Biochemist: The target is a multi-ubiquitin domain-containing protein from Paenibacillus, possibly just one domain of it: MKPEDQEKDKNVQIFVNARPKTVEKKKLSYREVVELAFGSFDPNPSVVYTVTYSKGINDAKGSLVDGKDVMVHIGMVFHVTKTDKS

The starting binder is this nanobody: EVQLVESGGGVVQPGGSLRLSCVASRIVLRYLEMAWYRQTPGNQRDWLATIESSGATKYADSVKGRFTVSRDNAKNTVYLQMNSLRPEDTALYYCRDMNNLYWGQGTLVTVSS

In silico complex, binder last:
Amino acid sequence: MKPEDQEKDKNVQIFVNARPKTVEKKKLSYREVVELAFGSFDPNPSVVYTVTYSKGINDAKGSLVDGKDVMVHIGMVFHVTKTDKS
Amino acid sequence: EVQLVESGGGVVQPGGSLRLSCVASRIVLRYLEMAWYRQTPGNQRDWLATIESSGATKYADSVKGRFTVSRDNAKNTVYLQMNSLRPEDTALYYCRDMNNLYWGQGTLVTVSS
């Protein structure tokens, strides 16, 4: 079994803001999902990230808030918005 | 602040090669879809190549087989290897963060004898 094949078995494709992302099959935190969306996380308290998901395990959907995580599921869909209240 | 800085441009003879770099600060390129574009004066920016976060690549027909996009996630850098350069490749080359739609400042490539 080639390393890419074995690594592919550990990884799943999800979608963040309509773009495919390859991630490990594990829990993703709020901050990690924001980083997948934008490549960074702005710690400024005037910046608010809204994270929602669908097509989770057992077709789960909901919101992901700071300090929480969610188990990744193949084909899971995240939407991330950034609001600057400054 | 978030910045994309291209480098590696210069003057090269036809048939020559150049390697462009795009180094990011304040964003992690590993997670992002990145692309290279080029622009000549008075024209729109032309898409050349894309590299997805997975490492999958796509190329415009005009550069397929001559240009190779790659990434080094440890250095937070995306590269464009440009081989068999032609005078029509003369342009300002930009990297672009396709997730946030940010542009770099550009690096000039001139192909002339």
């Amino acid at each position: 079994m080639k390393p890419e094949d074995q690594e592919k078995d550990k990884n799943v494709q999800i979608f963040v803001n309509a773009r495919p992302k390859t991630v490990e099959k594990k829990k993703l935190s709020y901050r990690e999902v924001v980083e997948l969306a934008f490549g960074s996380f702005d710690p400024n308290p005037s910046v608010v990230y809204t994270v929602t998901y669908s097509k989770g395990i057992n077709d789960a959907k909901g919101s992901l808030v700071d300090g929480k995580d969610v188990m990744v599921h193949i084909g899971m869909v995240f939407h991330v918005t950034k609001t600057d209240k400054s | 602040e978030v910045q994309l800085v291209e480098s590696g441009g210069g003057v090269v003879q036809p048939g020559g090669s150049l390697r462009l770099s795009c180094v990011a600060s304040r964003i992690v390129l590993r997670y992002l879809e990145m692309a290279w574009y080029r622009q000549t004066p008075g024209n729109q920016r032309d898409w050349l190549a894309t590299i997805e976060s997975s490492g999958a690549t796509k190329y415009a027909d005009s550069v397929k087989g001559r240009f190779t996009v790659s990434r080094d996630n440890a250095k937070n850098t995306v590269y464009l290897q440009m081989n068999s350069l032609r005078p029509e490749d003369t342009a300002l080359y930009y990297c672009r963060d396709m997730n946030n739609l940010y542009w770099g400042q550009g690096t000039l490539v001139t192909v002339s004898s």

Structural biologist: All the structures and binding outcomes here are computed predictions, not assay results.

Biochemist: Numbering each chain sequentially, the first candidate changes the binder from S to E at position 54 in CDR2 and M to E at position 98 in CDR3. Weaker or stronger?

Structural biologist: The starting binder has no reliable pose, so the old contacts are unknown. The prediction is stronger, making this our template, the design that changes build on. E54 rests against target K21 and hydrogen-bonds to target T22, both backbone and side chain. E98 makes a backbone hydrogen bond to target R19. Acidic residues plausibly suit this basic patch, though neither change can take sole credit.

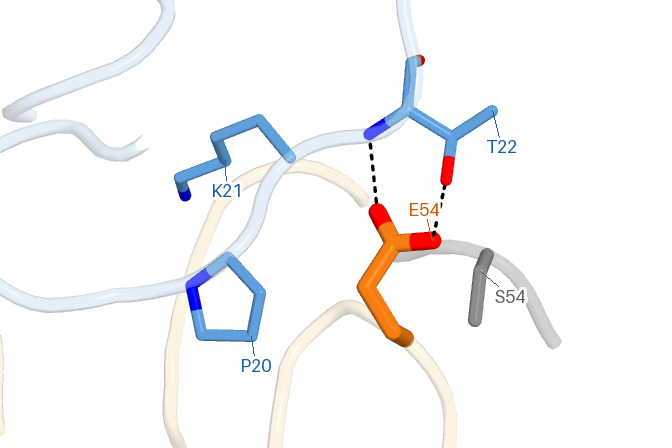
S to E at position 54, with the old side chain gray, the new one orange, and target P20, K21 and T22 blue. Only one of the repeated predictions is pictured each time, with dashes for its possible hydrogen bonds; the text counts only contacts that most of the models share.

Biochemist: Is a candidate with Y to N at position 31, N to I at position 99 and N to S at position 100 predicted to bind more strongly?

Structural biologist: In CDR1, Y31 lies against target E35, L36 and G39, with a backbone hydrogen bond to target K21. In CDR3, N99 touches target R19 and hydrogen-bonds to the backbone of target A37, while N100 touches target F38 and bonds to its backbone. No, it appears to bind far more weakly, with no dependable pose. Losing an aromatic surface and two bonding amides together probably removes too much.

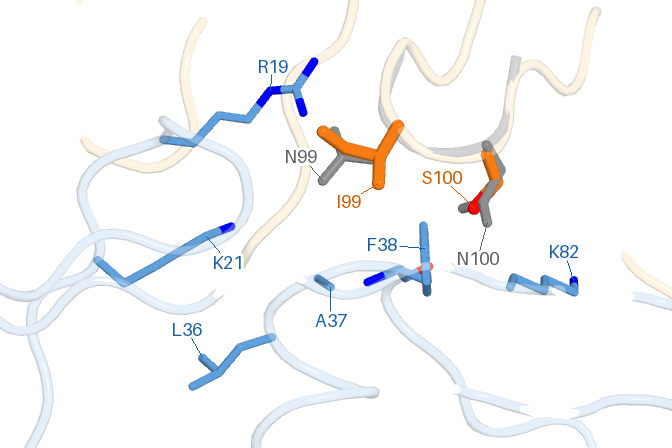
N to I at position 99 and N to S at position 100, overlaid on the template's pose near target R19, A37 and F38.

Biochemist: V to N at position 28, in CDR1: keep or toss?

Structural biologist: V28 shares a backbone-to-backbone hydrogen bond with target G39. Keep; predicted binding improves, and this becomes the template. N28 makes the same bond, so the contacts don't explain the gain. Asparagine may favor a useful loop shape.

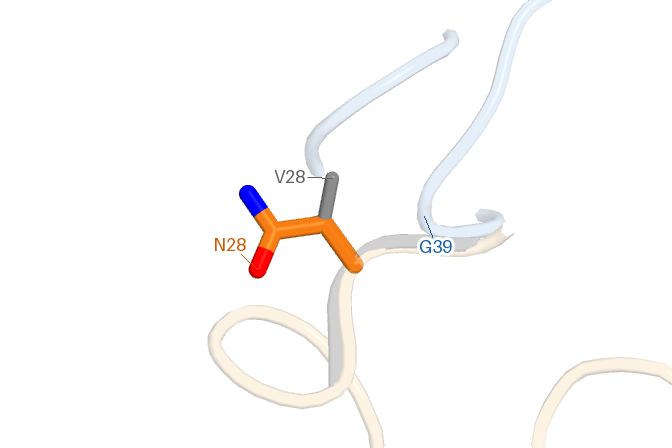
V to N at position 28, beside target G39.

Biochemist: What do E to D at position 33 and E to T at position 54 do to affinity?

Structural biologist: E33 forms a salt bridge with target R19, and E54 lies against target K21 and T22, hydrogen-bonding to the latter. The changes reduce predicted affinity. D33 keeps the salt bridge, but T54 touches target P20 instead, without the hydrogen bonds, and binder N99 stops packing against target R19. Shorter reach at either position could be responsible.

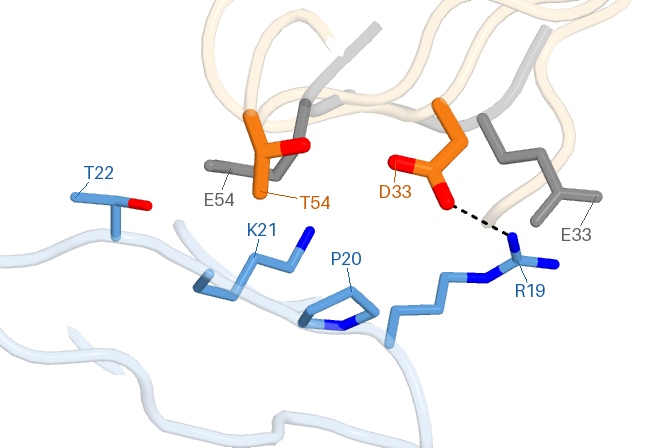
E to D at position 33 and E to T at position 54, with target R19, P20, K21 and T22.

Biochemist: With I to V at position 27 and Y to R at position 31, does the binder hold on as well as before?

Structural biologist: I27 touches target G39, and Y31 covers target E35, L36 and G39 at the end of a helix. No, it is predicted to hold on far less well, and it can't be placed reliably. Flexible, charged arginine may be a poor substitute for a flat ring, although the smaller valine could contribute.

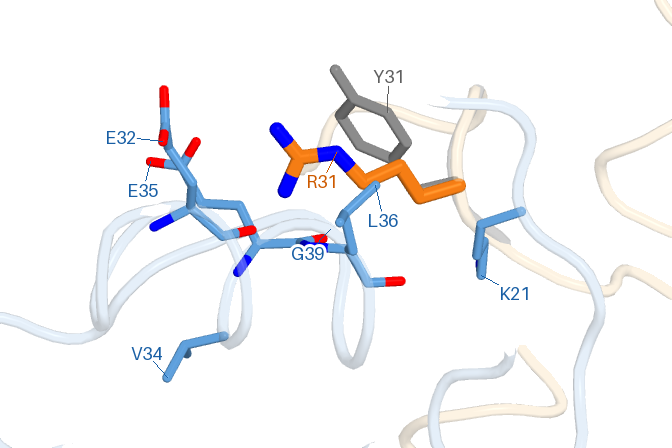
Y to R at position 31, overlaid on the template's pose near target K21, E35, L36 and G39.

Biochemist: If R to I at position 26 were the only difference from the template, would binding stay the same?

Structural biologist: R26 only grazes target S40. No, predicted binding would fall sharply. I26 brushes target G39 and S40, and neighboring binder I27 loses its packing against that glycine. Such light contacts hardly explain so large a drop; perhaps arginine helps position CDR1.

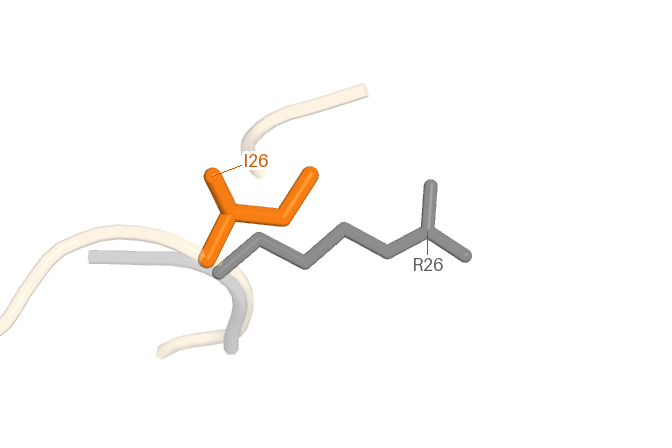
R to I at position 26, with no target residue near enough to draw.

Biochemist: Weaker or stronger with N to L at position 28 and S to R at position 53?

Structural biologist: N28 has its backbone bond to target G39, and S53 lightly contacts target P20 and K21. Much weaker in the prediction, with no trustworthy pose. Arginine might crowd that target strand and repel its lysine, or leucine might unsettle CDR1.

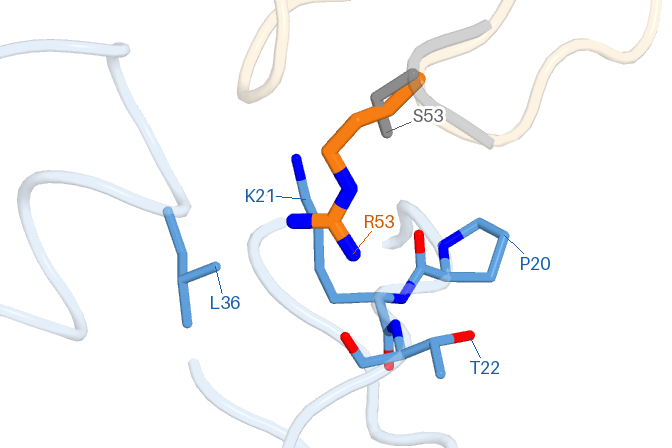
S to R at position 53, overlaid on the template's pose near target P20, K21 and T22.

Biochemist: Do R to V at position 26 and N to V at position 28 give stronger predicted binding?

Structural biologist: R26 skims target S40, while N28 bonds to the backbone of target G39. No, binding appears far weaker, and the pose is uncertain. An earlier template docks with V28, so losing the arginine probably adds to the cost of undoing that gain.

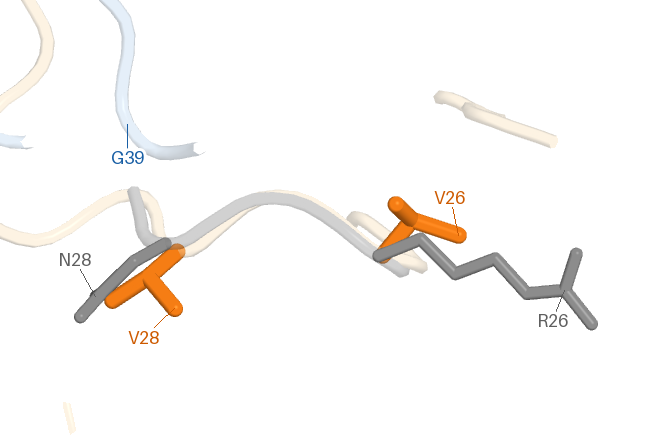
R to V at position 26 and N to V at position 28, overlaid on the template's pose by target G39.

Biochemist: N to Y at position 100, on its own: keep or toss?

Structural biologist: N100 sits against target F38 and hydrogen-bonds to its backbone. Toss; computed binding worsens greatly, and no convincing pose emerges. An aromatic partner for phenylalanine sounds attractive, but the site seems to need a compact amide that can reach the backbone at the helix end.

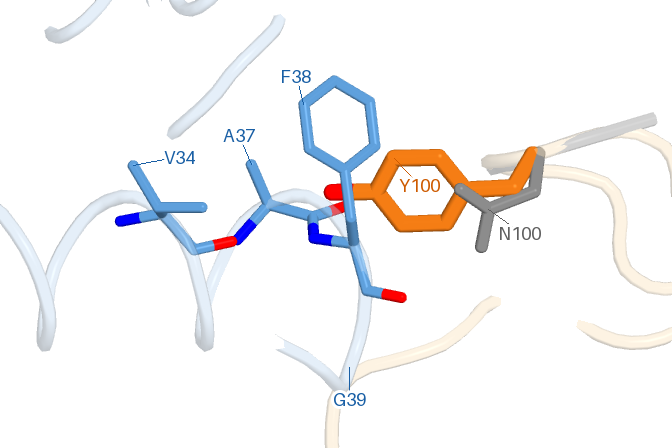
N to Y at position 100, overlaid on the template's pose near target A37, F38 and G39.

Biochemist: What happens to affinity with E to I at position 54, E to Q at position 98 and N to Y at position 100?

Structural biologist: E54 engages target K21 and T22, E98 now only brushes target R19, and N100 bonds to target F38. Predicted affinity drops steeply, leaving no reliable pose. The tyrosine does that by itself, so we learn little about the other two changes.

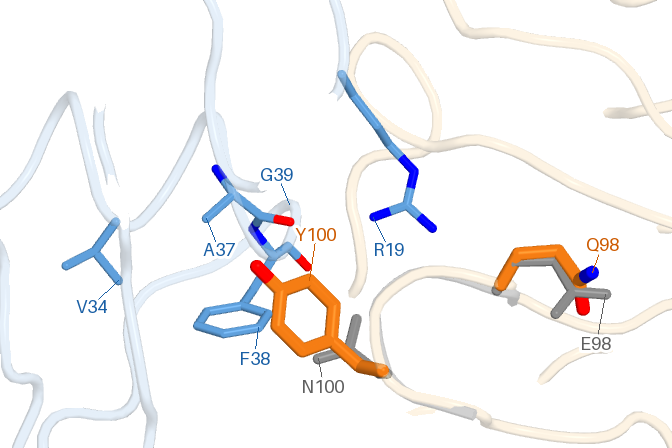
E to Q at position 98 and N to Y at position 100, overlaid on the template's pose near target R19 and F38.

Biochemist: Does the binder hold on as well with N to G at position 100?

Structural biologist: Again, this is the asparagine bonded to target F38. No, its modelled hold is far poorer, with no settled placement. Since removing the side chain hurts and so does enlarging it, asparagine's particular fit and hydrogen bonding probably matter.

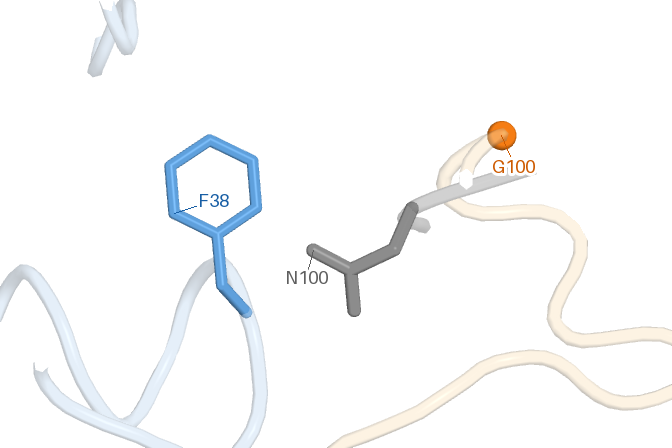
N to G at position 100, overlaid on the template's pose beside target F38.

Biochemist: If only E to S at position 33 and E to Y at position 98 differed from the template, would binding be unchanged?

Structural biologist: Both glutamates are near target R19, E33 in a salt bridge and E98 in marginal contact. No, it is expected to decrease greatly, and the binder has no clear pose. Stripping two negative charges from around that arginine is a likely cause, though tyrosine's bulk may also count.

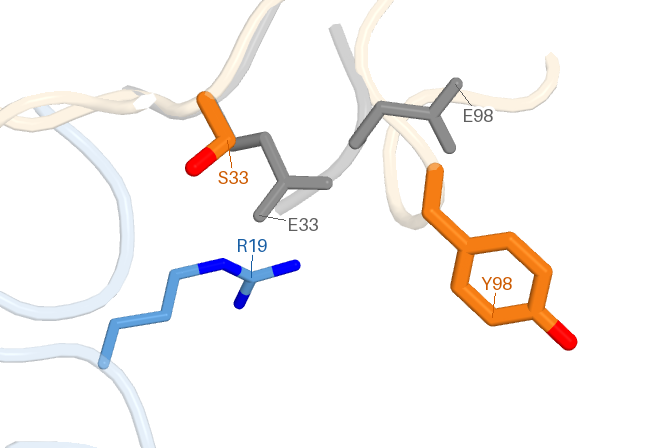
E to S at position 33 and E to Y at position 98, overlaid on the template's pose around target R19.

Biochemist: Take R to N at position 26, N to T at position 99 and N to A at position 100. Weaker or stronger?

Structural biologist: R26 grazes target S40, N99 contacts target R19 and A37, and N100 holds target F38. Far weaker, by prediction, and without a credible pose. Both CDR3 hydrogen bonds to the target backbone are probably disrupted, but the three effects can't be separated.

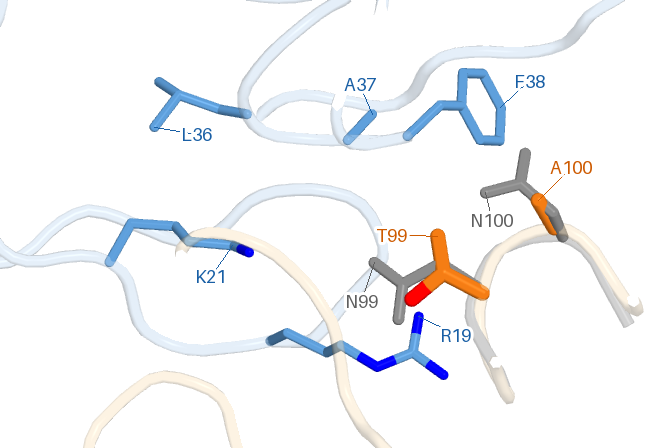
N to T at position 99 and N to A at position 100, overlaid on the template's pose near target R19, A37 and F38.

Biochemist: Is stronger binding predicted for R to H at position 26, E to N at position 52 and N to Y at position 99?

Structural biologist: R26 just reaches target S40, E52 has no consistent partner on the target, and N99 leans on target R19 while bonding to the backbone of target A37. No, it appears much weaker, with an unresolved pose. Tyrosine may be too large for the asparagine's place, although position 26 is also sensitive on its own.

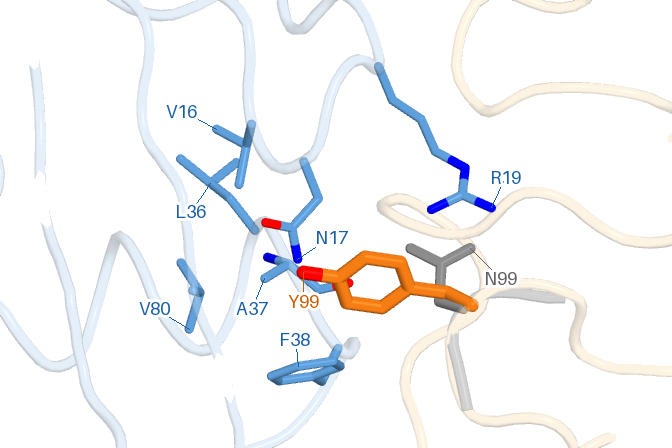
N to Y at position 99, overlaid on the template's pose near target R19, A37 and F38.

Biochemist: Keep or toss N to T at position 28, E to S at position 54 and E to M at position 98?

Structural biologist: N28 bonds to target G39, E54 engages target K21 and T22, and E98 skims target R19. Toss; predicted binding is far worse. This restores the starting sequence everywhere but position 28, and it likewise lacks a reliable pose, which supports a role for the added glutamates.

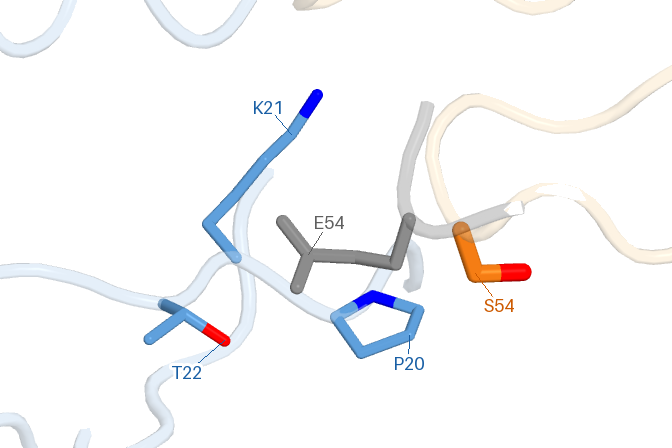
E to S at position 54, with target P20, K21 and T22.

Biochemist: What does E to D at position 54 alone do to affinity?

Structural biologist: E54 lies along target K21 and T22 and hydrogen-bonds to the threonine. The change greatly reduces computed affinity, and no dependable pose remains. Aspartate keeps the charge but is one carbon shorter, suggesting that charge is not enough without glutamate's reach.

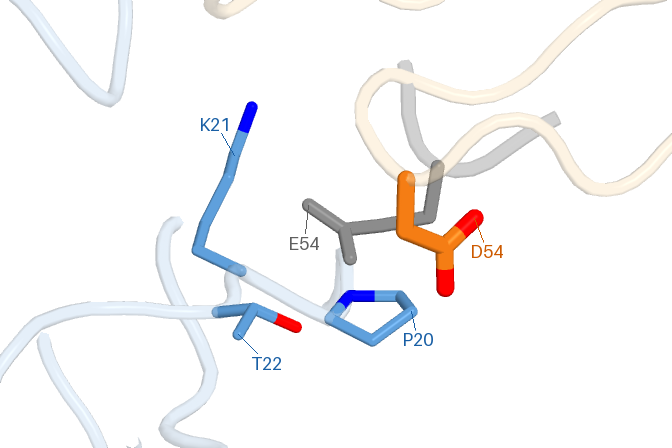
E to D at position 54, beside target P20, K21 and T22.

Biochemist: With N to T at position 28 and E to S at position 54, does the binder hold on as well as the template?

Structural biologist: N28 pairs with the backbone of target G39, and E54 with target K21 and T22. No, it is predicted to hold much less well. T28 preserves the backbone bond, but S54 scarcely reaches target T22, and binder N99 loses its bond to target A37. Still, there is a pose, unlike in the otherwise identical candidate with M98. That hints that E98 helps, perhaps through attraction to target R19.

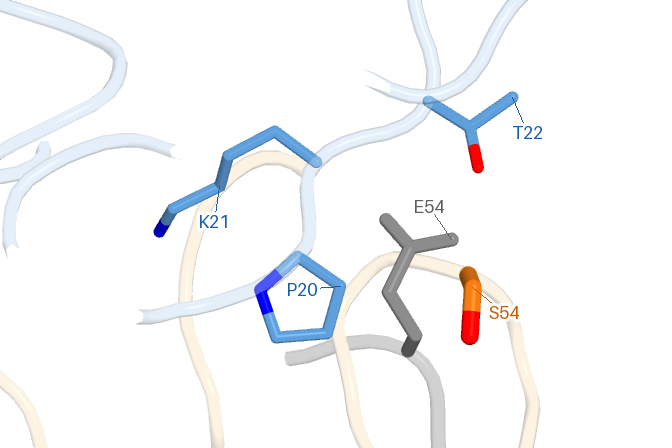
E to S at position 54, shown against target P20, K21 and T22.

Biochemist: Would binding stay the same with R to K at position 30, L to G at position 101 and Y to S at position 102?

Structural biologist: None of the old residues contacts the target consistently. No, predicted binding would increase, and this becomes the template. The new residues make no steady contact either, so the interface doesn't explain it. Smaller side chains might help CDR3 settle, but no change is isolated.

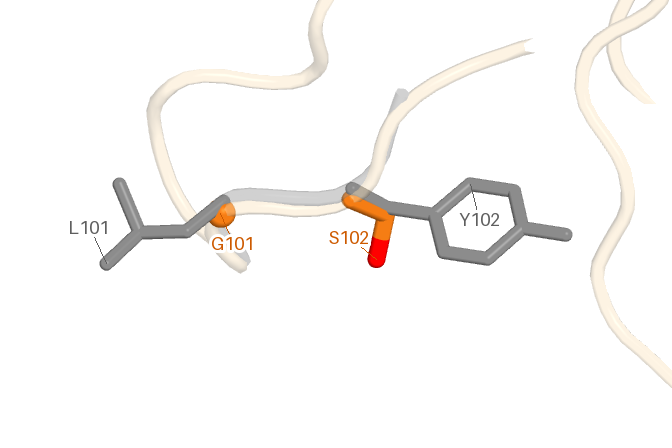
L to G at position 101 and Y to S at position 102, with no target residue near enough to draw.

Biochemist: Weaker or stronger with R to K at position 26, I to V at position 27 and L to K at position 32?

Structural biologist: R26 brushes target S40, I27 rests on target G39, and L32 sits against target F38. Far weaker in the prediction, with no secure pose. Putting a charge against phenylalanine probably spoils a hydrophobic contact, though the two conservative changes may matter too.

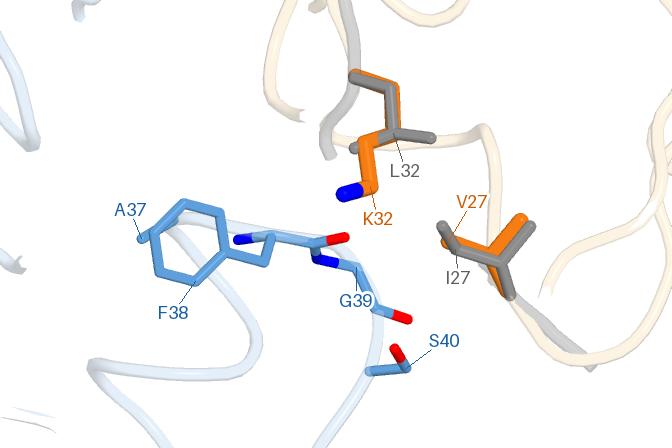
I to V at position 27 and L to K at position 32, overlaid on the template's pose near target F38, G39 and S40.

Biochemist: Which design comes out best overall?

Structural biologist: The current template, carrying N28, K30, E54, E98, G101 and S102: EVQLVESGGGVVQPGGSLRLSCVASRINLKYLEMAWYRQTPGNQRDWLATIESEGATKYADSVKGRFTVSRDNAKNTVYLQMNSLRPEDTALYYCRDENNGSWGQGTLVTVSS

It is predicted to bind far better than the starting nanobody, with moderate confidence in the interface.

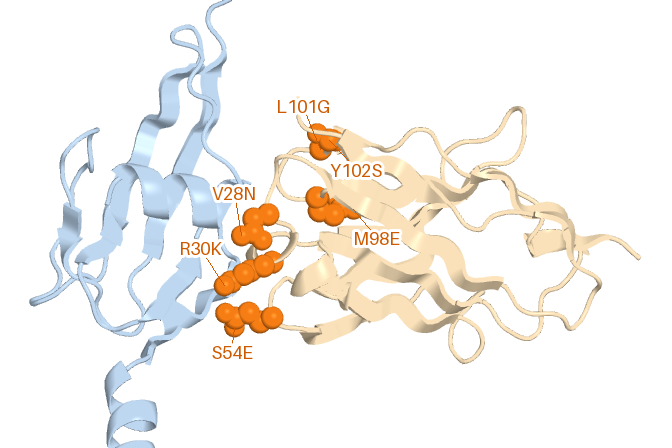
The whole final complex, with the target pale blue, the binder pale orange and the side chains that differ from the start as orange spheres.

Biochemist: So what does this target want from a binder?

Structural biologist: The predictions favor engaging two patches. Along the target strand from R19 to T22, they favor acidic binder residues: E33 for the salt bridge, E54 with the length to make its hydrogen bonds, and probably E98 nearby.

At the target's helix end and loop, from E35 to G39, they favor aromatic or hydrophobic packing from binder I27, Y31 and L32. They also favor hydrogen bonds to the target backbone, from the binder's compact, polar N99 and N100 and from its main chain at N28. Binder R26 is worth retaining despite its slight contact, and K30, G101 and S102 are supported only as a set.

The clearest things to avoid in the binder are shortening E54, swapping N100 for a ring or for glycine, and putting isoleucine at position 26. Less directly, since those changes come in groups, the predictions disfavor positive charge at positions 31, 32 and 53, replacing N99, and removing the acids around target R19.